The binder covers a mostly loop-built surface of plastocyanin, the copper protein that carries electrons in photosynthesis. Aspartates and glutamates make one part of this surface acidic, while tyrosines and prolines form a less polar patch alongside.

Target sequence: AQIVKLGGDDGSLAFVPSKISVAAGEAIEFVNNAGFPHNIVFDEDAVPAGVDADAISYDDYLNSKGETVVRKLSTPGVYGVYCEPHAGAGMKMTITVQ

Starting design, a 94-residue minibinder: QNNYKEKIKILQYINYLIFTLFPYMGGYLYPKNGFVRFSGMSKKKIEKAGERFEKQMRKFLEKHPVFSEEEIEEEIEEYRRERREFMREWERRN

This is the structural model for those sequences.
């Protein structure tokens, strides 16, 4: 499984790492780490054709360290993801599914 | 007893979250205090962000017994008004 921290250990408003490559169906574990609240919004303008960004997003706010959200992405392609409350701070990532 | 100090702390936290959200929604947080506009958000994404925040705000207020149901509705309606004003300004600039 690929681990992605929501917020850096130093409190930075970032996905860590901010770029990952995974196999189709590989588990991605988003772990709420620091600088909350966070959510996980797949950008409807930056997902592969036919992917329902809303369906794979986790739009509720994660407010506690250690809360975990798991996603598995089956459609190959490039997925843009951002943290909605911190998008203005540049909190976004790219997932490449092979 | 008077719970206004606790209510103020909770509302200050909510205002902090709104302040964080508005740059994401393309607002100008920096014009008077050094914040930079973060543009590029579609109206659809901004509306979804505002709806999600309203849901989270309600859930948060409901966890705090110092707020009556009426007071929660008043805070939610004030947020809706502020959001409408924000959207009018956003559309004017975008």
């Amino acid at each position: 499984a690929q681990i992605v921290k929501l917020g850096g250990d130093d409190g930075s408003l970032a996905f860590v790492p901010s770029k990952i490559s995974v196999a189709a169906g590989e588990a991605i574990e988003f772990v709420n780490n620091a600088g909350f609240p966070h959510n996980i919004v797949f950008d409807e303008d930056a997902v592969p054709a036919g992917v329902d960004a809303d369906a794979i997003s986790y739009d509720d706010y994660l407010n506690s360290k250690g809360e975990t959200v798991v996603r598995k992405l089956s459609t190959p392609g490039v997925y843009g993801v951002y943290c909605e409350p911190h998008a203005g701070a540049g909190m976004k990532m790219t997932i490449t599914v092979q | 007893q008077n719970n206004y100090k606790e209510k103020i702390k909770i509302l200050q936290y909510i205002n902090y979250l709104i302040f964080t959200l508005f740059p994401y929604m393309g607002g100008y947080l920096y014009p008077k205090n050094g914040f930079v506009r973060f543009s590029g958000m579609s109206k659809k994404k901004i509306e979804k962000a505002g709806e999600r925040f309203e849901k989270q705000m309600r859930k948060f207020l409901e966890k705090h017994p110092v707020f009556s149901e009426e007071e929660i509705e008043e805070e939610i309606e004030e947020y809706r008004r502020e959001r409408r004003e924000f959207m009018r300004e956003w559309e004017r600039r975008n």

All structures and effects on binding described here are computed, and none has been measured.

At the start, the binder's third helix faces the target's acidic D43, E44, D45, D54, D59, D60 and E84, along with Y61, while its first helix meets target P37. Each mutant is made from the running best and compared with it.

## Mutant 1

P23N, F38I and R52K are strongly disfavored by the calculation. Binder R52 originally forms salt bridges with target D59 and E84, while the other two positions contribute little contact. Although lysine keeps the charge, the mutant cannot be placed reliably on the target, so the cause is unresolved.

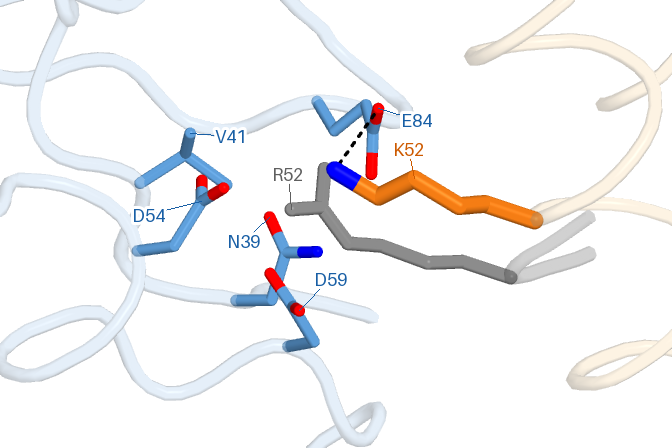
R52K is shown with the old side chain in gray, the new one in orange, and target residues, including D54, D59 and E84, in blue. These views use one predicted model apiece and draw its polar contacts as dashes; a bond that most other predictions lack is treated as absent in the text.

## Mutant 2

With L17V, R52H and Q56N, the design ranks higher and becomes the running best. Binder H52 replaces the salt bridges to target D59 and E84 with hydrogen bonds. The shorter N56 gives up a hydrogen bond to target D60 but binds the backbone of D59 as well as Y61. Binder V17 still rests on target P37, while binder Y13 gains contacts with P37 and N63, and F60 with N63. Shorter side chains may let the helices settle closer, though no mutation is isolated.

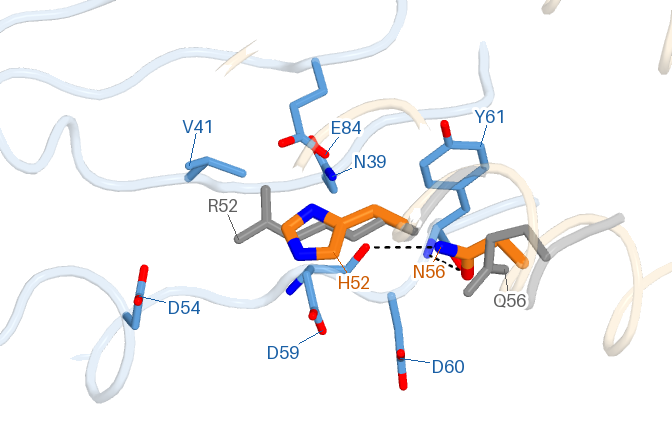
R52H and Q56N appear with target D59, D60, Y61 and E84.

## Mutant 3

Y13I, H52R and F53W bring a large predicted loss. Binder Y13 lies against target F36 and P37 and hydrogen-bonds to N63 and the F36 backbone; isoleucine, lacking both ring and hydroxyl, keeps none of this. Binder F60 also leaves N63. The restored salt bridges of R52 evidently do not compensate, nor does the contact W53 retains with target Y61.

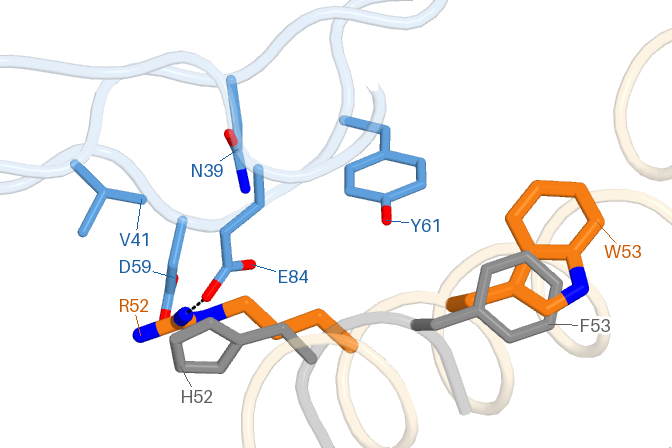
H52R and F53W are drawn with target D59, Y61 and E84.

## Mutant 4

R37E leaves the ranking about the same and is not kept. Neither side chain at this position in the binder's second helix holds a target contact, which may explain why charge reversal is tolerated.

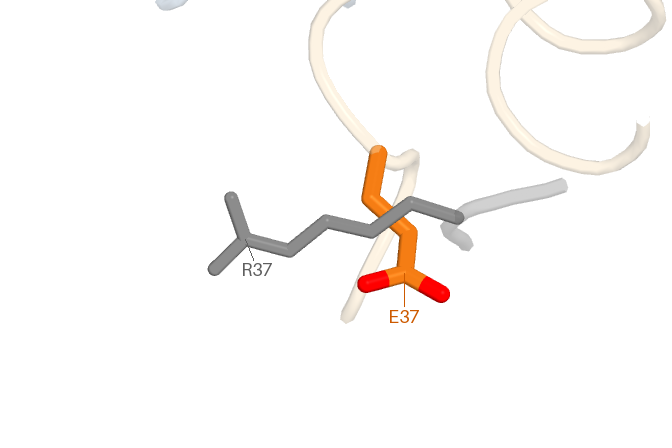
R37E is shown with the old binder overlaid on the new pose and no target residue nearby.

## Mutant 5

The predicted effect of Q12I, Y24R, P31A and R83F is roughly neutral, and the running best stands. Of the replaced binder residues, only Y24 touches the target, at A87 and G88. Those contacts disappear, as does that of binder F60 with target N63, while binder L21 gains a possibly compensating contact with target E84.

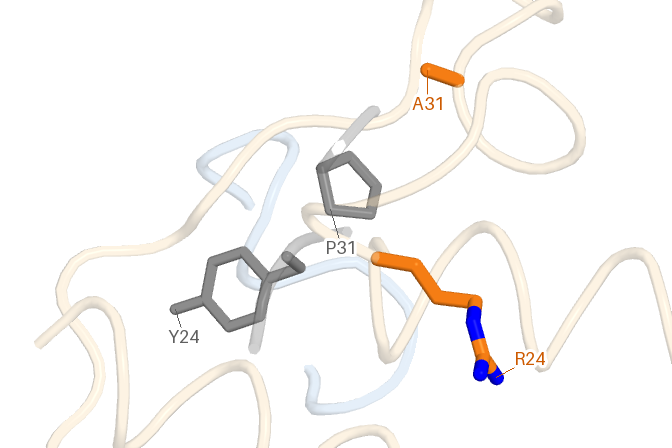
Y24R and P31A are shown with the old binder overlaid on the new pose and no target residue in range.

## Mutant 6

V36K makes no appreciable difference to the ranking and is set aside. Neither valine nor lysine at this second-helix position engages the target steadily, so the added charge finds no acidic partner there.

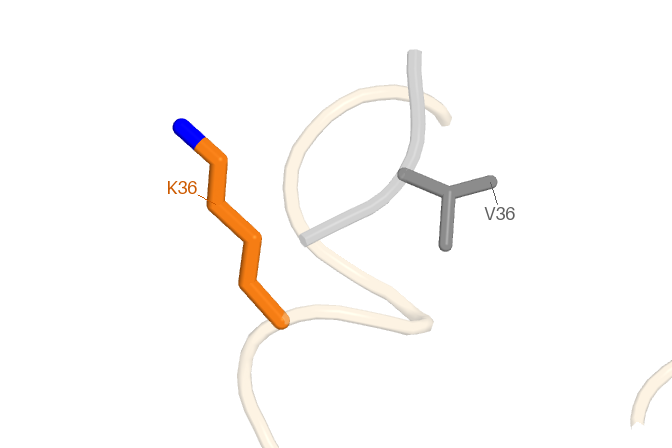
V36K is shown with the old binder overlaid on the new pose and no target residue close enough to draw.

## Mutant 7

The mutant carrying M41K, K45Y and K48S ranks far lower. In the running best, binder M41 leans on target Y82, K45 pairs with target D43 and D45, and K48 with target E44 and D54. Removing both lysines plausibly weakens the match to the acidic surface, but there is no dependable model of the new complex to confirm it.

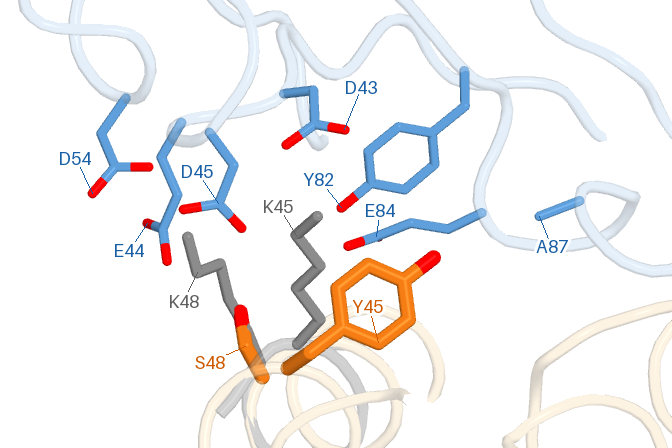
K45Y and K48S are overlaid on the earlier design's pose, near target D43, E44, D45, D54 and Y82.

## Mutant 8

I18K, V36K, K45Q and F53Y are favored by the calculation, and all are carried forward. Binder Q45 exchanges salt bridges to target D43 and D45 for packing against Y82. Binder Y53 stays on target Y61, which binder V17 now reaches too, while K18 and K36 make no lasting contact. Better packing around the target's tyrosines is a possible explanation, though the credit belongs to the group.

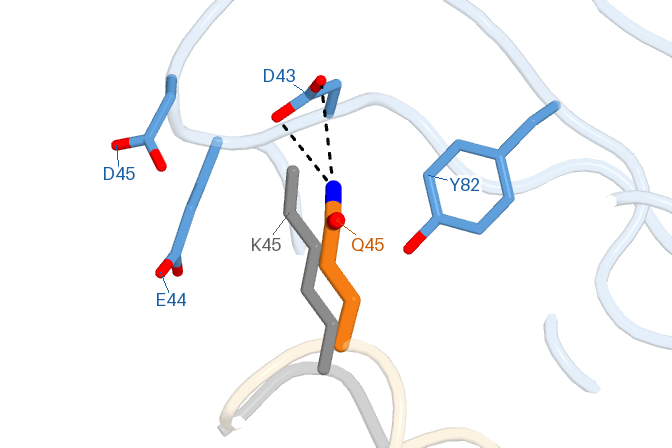
K45Q is shown beside target D43, D45 and Y82.

## Mutant 9

For K36V, R37P, H52R and N56Q, the predicted effect is strongly negative. Binder R52 forms salt bridges with target D54, D59 and E84, while Q56 trades the hydrogen bond to the target's D59 backbone for one to D60. Longer side chains may fit less well here despite the charge pairing. Proline could also disturb the binder's second helix, where V36 only grazes target G88.

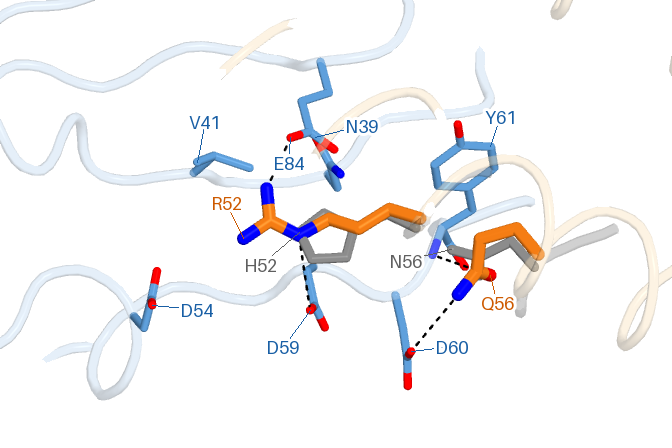
H52R and N56Q appear with target D54, D59, D60, Y61 and E84.

## Mutant 10

A large predicted loss follows M41F, Q45Y and N56F. Beforehand, binder M41 touches target A87, Q45 meets target Y82, and N56 hydrogen-bonds to the target backbone. The phenylalanine side chain cannot make those bonds, and the new rings may crowd the interface, but the mutant's placement is too uncertain to tell.

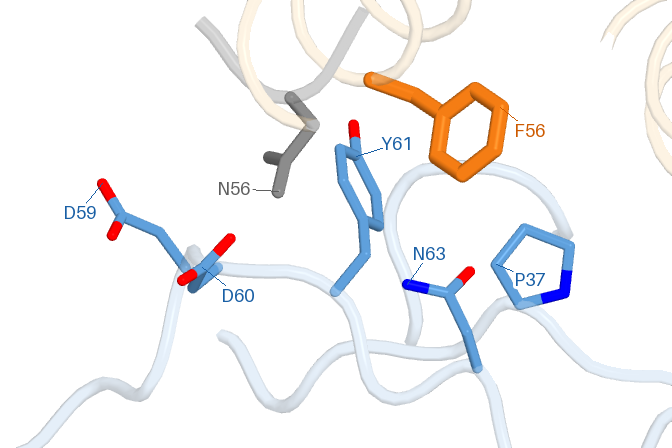
N56F is drawn with target P37, D59, D60, Y61 and N63.

## Mutant 11

Y13I, L21F, Y53F and K59R together rank lower. Binder I13 again loses the tyrosine's contacts with target P37 and N63, making it the likeliest cause. Elsewhere contacts persist: binder F21 keeps target E84 and P85 and adds Y61, F53 remains on Y61, and R59 preserves the salt bridge to target D60.

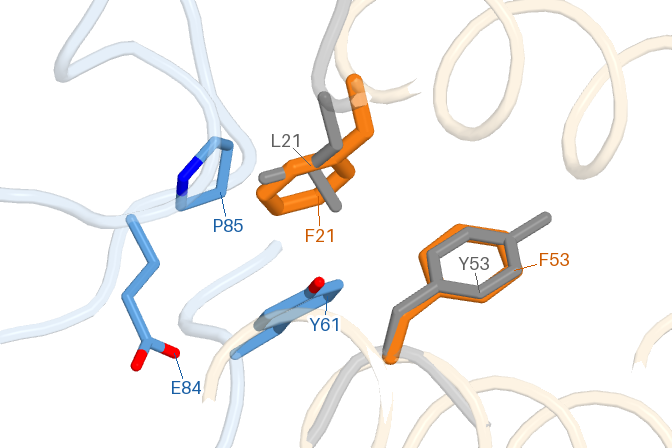
L21F and Y53F are shown with target Y61, E84 and P85.

## Mutant 12

Y16N yields a predicted gain and joins the running best. Binder Y16 only brushes target H86, and asparagine has no steady contact, but neighboring V17 now reaches target P85. Removing a bulky ring at the edge of the interface may let the first helix seat better.

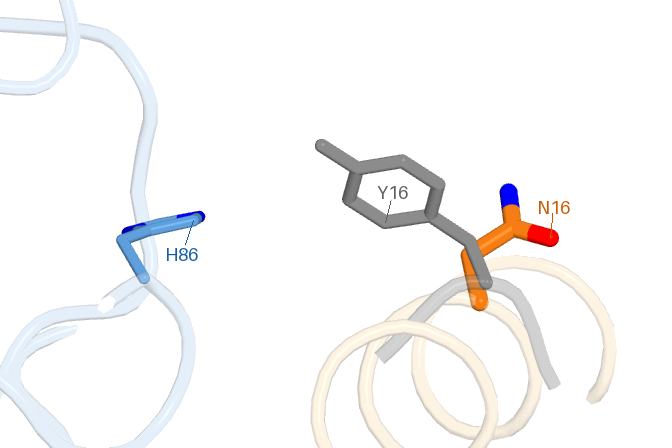
Y16N is shown beside target H86.

## Mutant 13

Y13M, K44R, N56D and F60L are heavily disfavored by the calculation. Binder M13 loses target P37 and N63, and L60 loses a marginal contact with N63, although R44 still pairs with target E44. Binder D56 forfeits the backbone hydrogen bonds: aspartate lacks asparagine's donor group and brings negative charge near target D59 and D60. Binder V17 and T20 also release target P85, and L21 releases E84, suggesting a broader loosening.

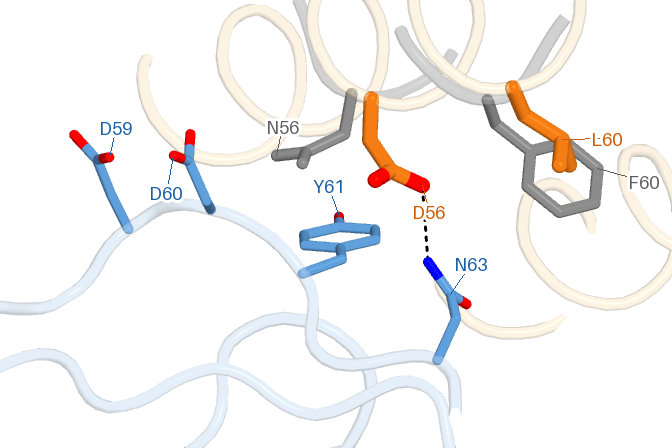
N56D and F60L appear with target D59, D60, Y61 and N63.

## Mutant 14

The predicted effect of N16Y, R37E and Q45K is negative. Binder Y16 hydrogen-bonds to target H86, K45 regains target D43 and D45, and F38 meets target A87 and G88. Against these additions, the hydrogen bond from binder Q45 to target Y82 disappears, as does V17's contact with target P85. The lost contacts may matter more, consistent with mutants 8 and 12.

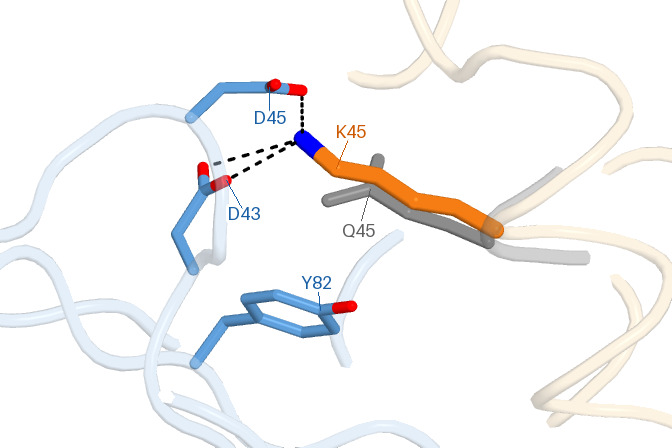
Q45K is drawn with target D43, D45 and Y82.

## Mutant 15

With L21A, F38M, K44A and F60E, the design ranks far lower. Binder A21 still touches target P85 but no longer reaches E84, and A44 loses the salt bridge to target E44. Binder V17 and T20 also lose their hold on P85. The replaced phenylalanines make only glancing contacts, so the truncations to alanine are plausible causes, though effects on the binder's fold cannot be excluded.

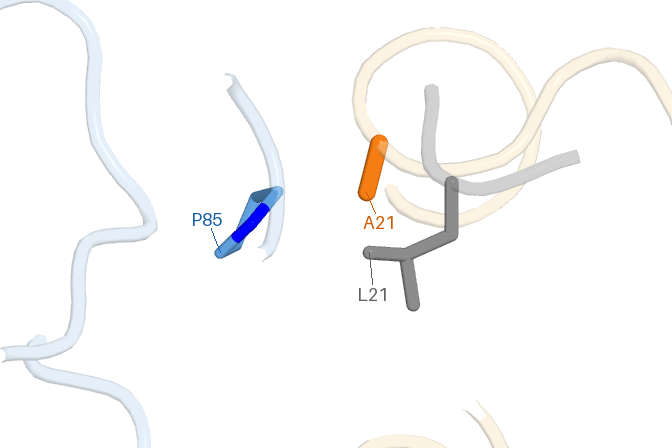
L21A is shown near target P85, with the old binder overlaid on the new pose.

## Mutant 16

K59R ranks about level with the running best and is not adopted. Either binder side chain forms a salt bridge with target D60, suggesting that the two positively charged groups are interchangeable here.

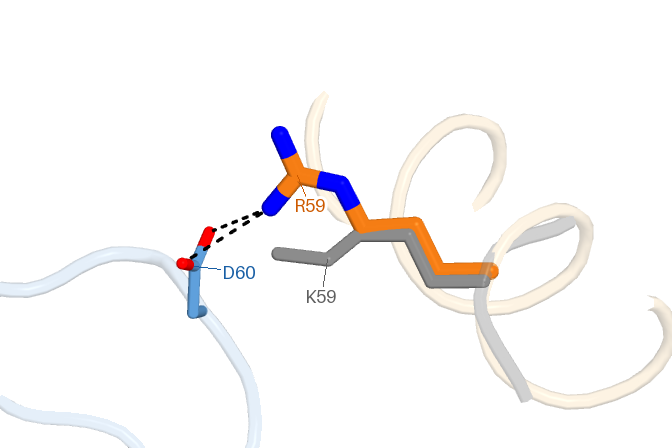
K59R is shown beside target D60.

## Mutant 17

S42T, H52E, Y53F and N56E produce a large predicted loss. Glutamates replace binder H52 and N56, which hydrogen-bond in the region of target D59, D60 and E84. The other mutations are conservative, one without a steady target contact and one facing target Y61. Charge repulsion is a reasonable inference, although no trustworthy bound arrangement emerges.

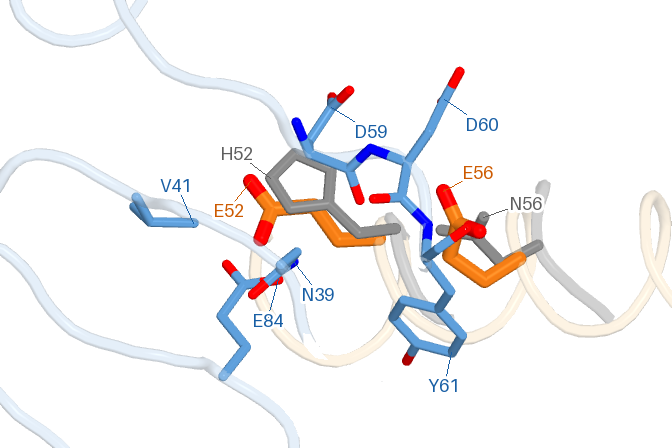
N56E and H52E are overlaid on the earlier design's pose, near target D59, D60, Y61 and E84.

## What the target asks of a binder

The overall best is mutant 12: QNNYKEKIKILQYINNVKFTLFPYMGGYLYPKNGFKRFSGMSKKQIEKAGEHYEKNMRKFLEKHPVFSEEEIEEEIEEYRRERREFMREWERRN

It carries Y16N, L17V, I18K, V36K, K45Q, R52H, F53Y and Q56N, ranks far higher than the starting design, and has a confidently predicted interface.

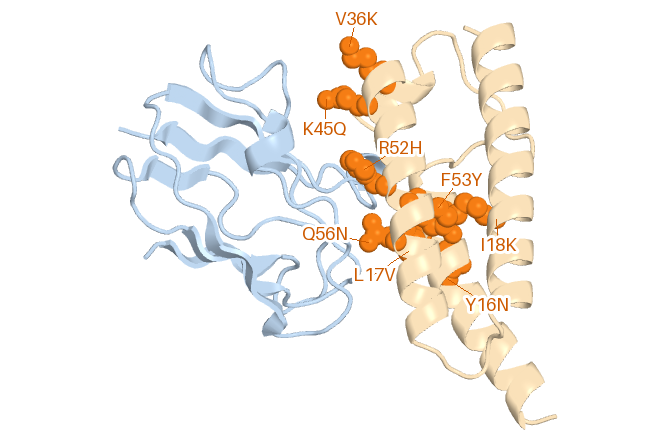
The whole final complex shows the target in pale blue, the binder in pale orange, and side chains that differ from the start as orange spheres.

The predictions favor compact hydrogen-bonding side chains at the center of the binder's third helix: H52 for target D59 and E84, and N56 for the backbone of target D59 and Y61. Along the same helix, neutral Q45 meets target Y82 and aromatic Y53 meets target Y61. Positive charge flanks the center, with binder K44 and K48 serving the target's E44 and D54 region, and binder K55 and K59 its D59 and D60 region.

On the first helix, the predictions favor a tyrosine at position 13 for target P37 and N63, and a small residue such as asparagine at 16. Nonpolar binder I14, V17 and L21 cover the patch around target P37, Y61 and P85, while binder T20 hydrogen-bonds to the P85 backbone.

Most of these preferences are inferred from grouped mutations. With that caution, the predictions argue against acidic residues at binder positions 52 and 56, a return to longer side chains there, replacing Y13, and stripping back L21, K44 or K48. Even on this acidic surface, they favor close packing and well-placed hydrogen bonds over extra salt bridges from binder positions 45 and 52.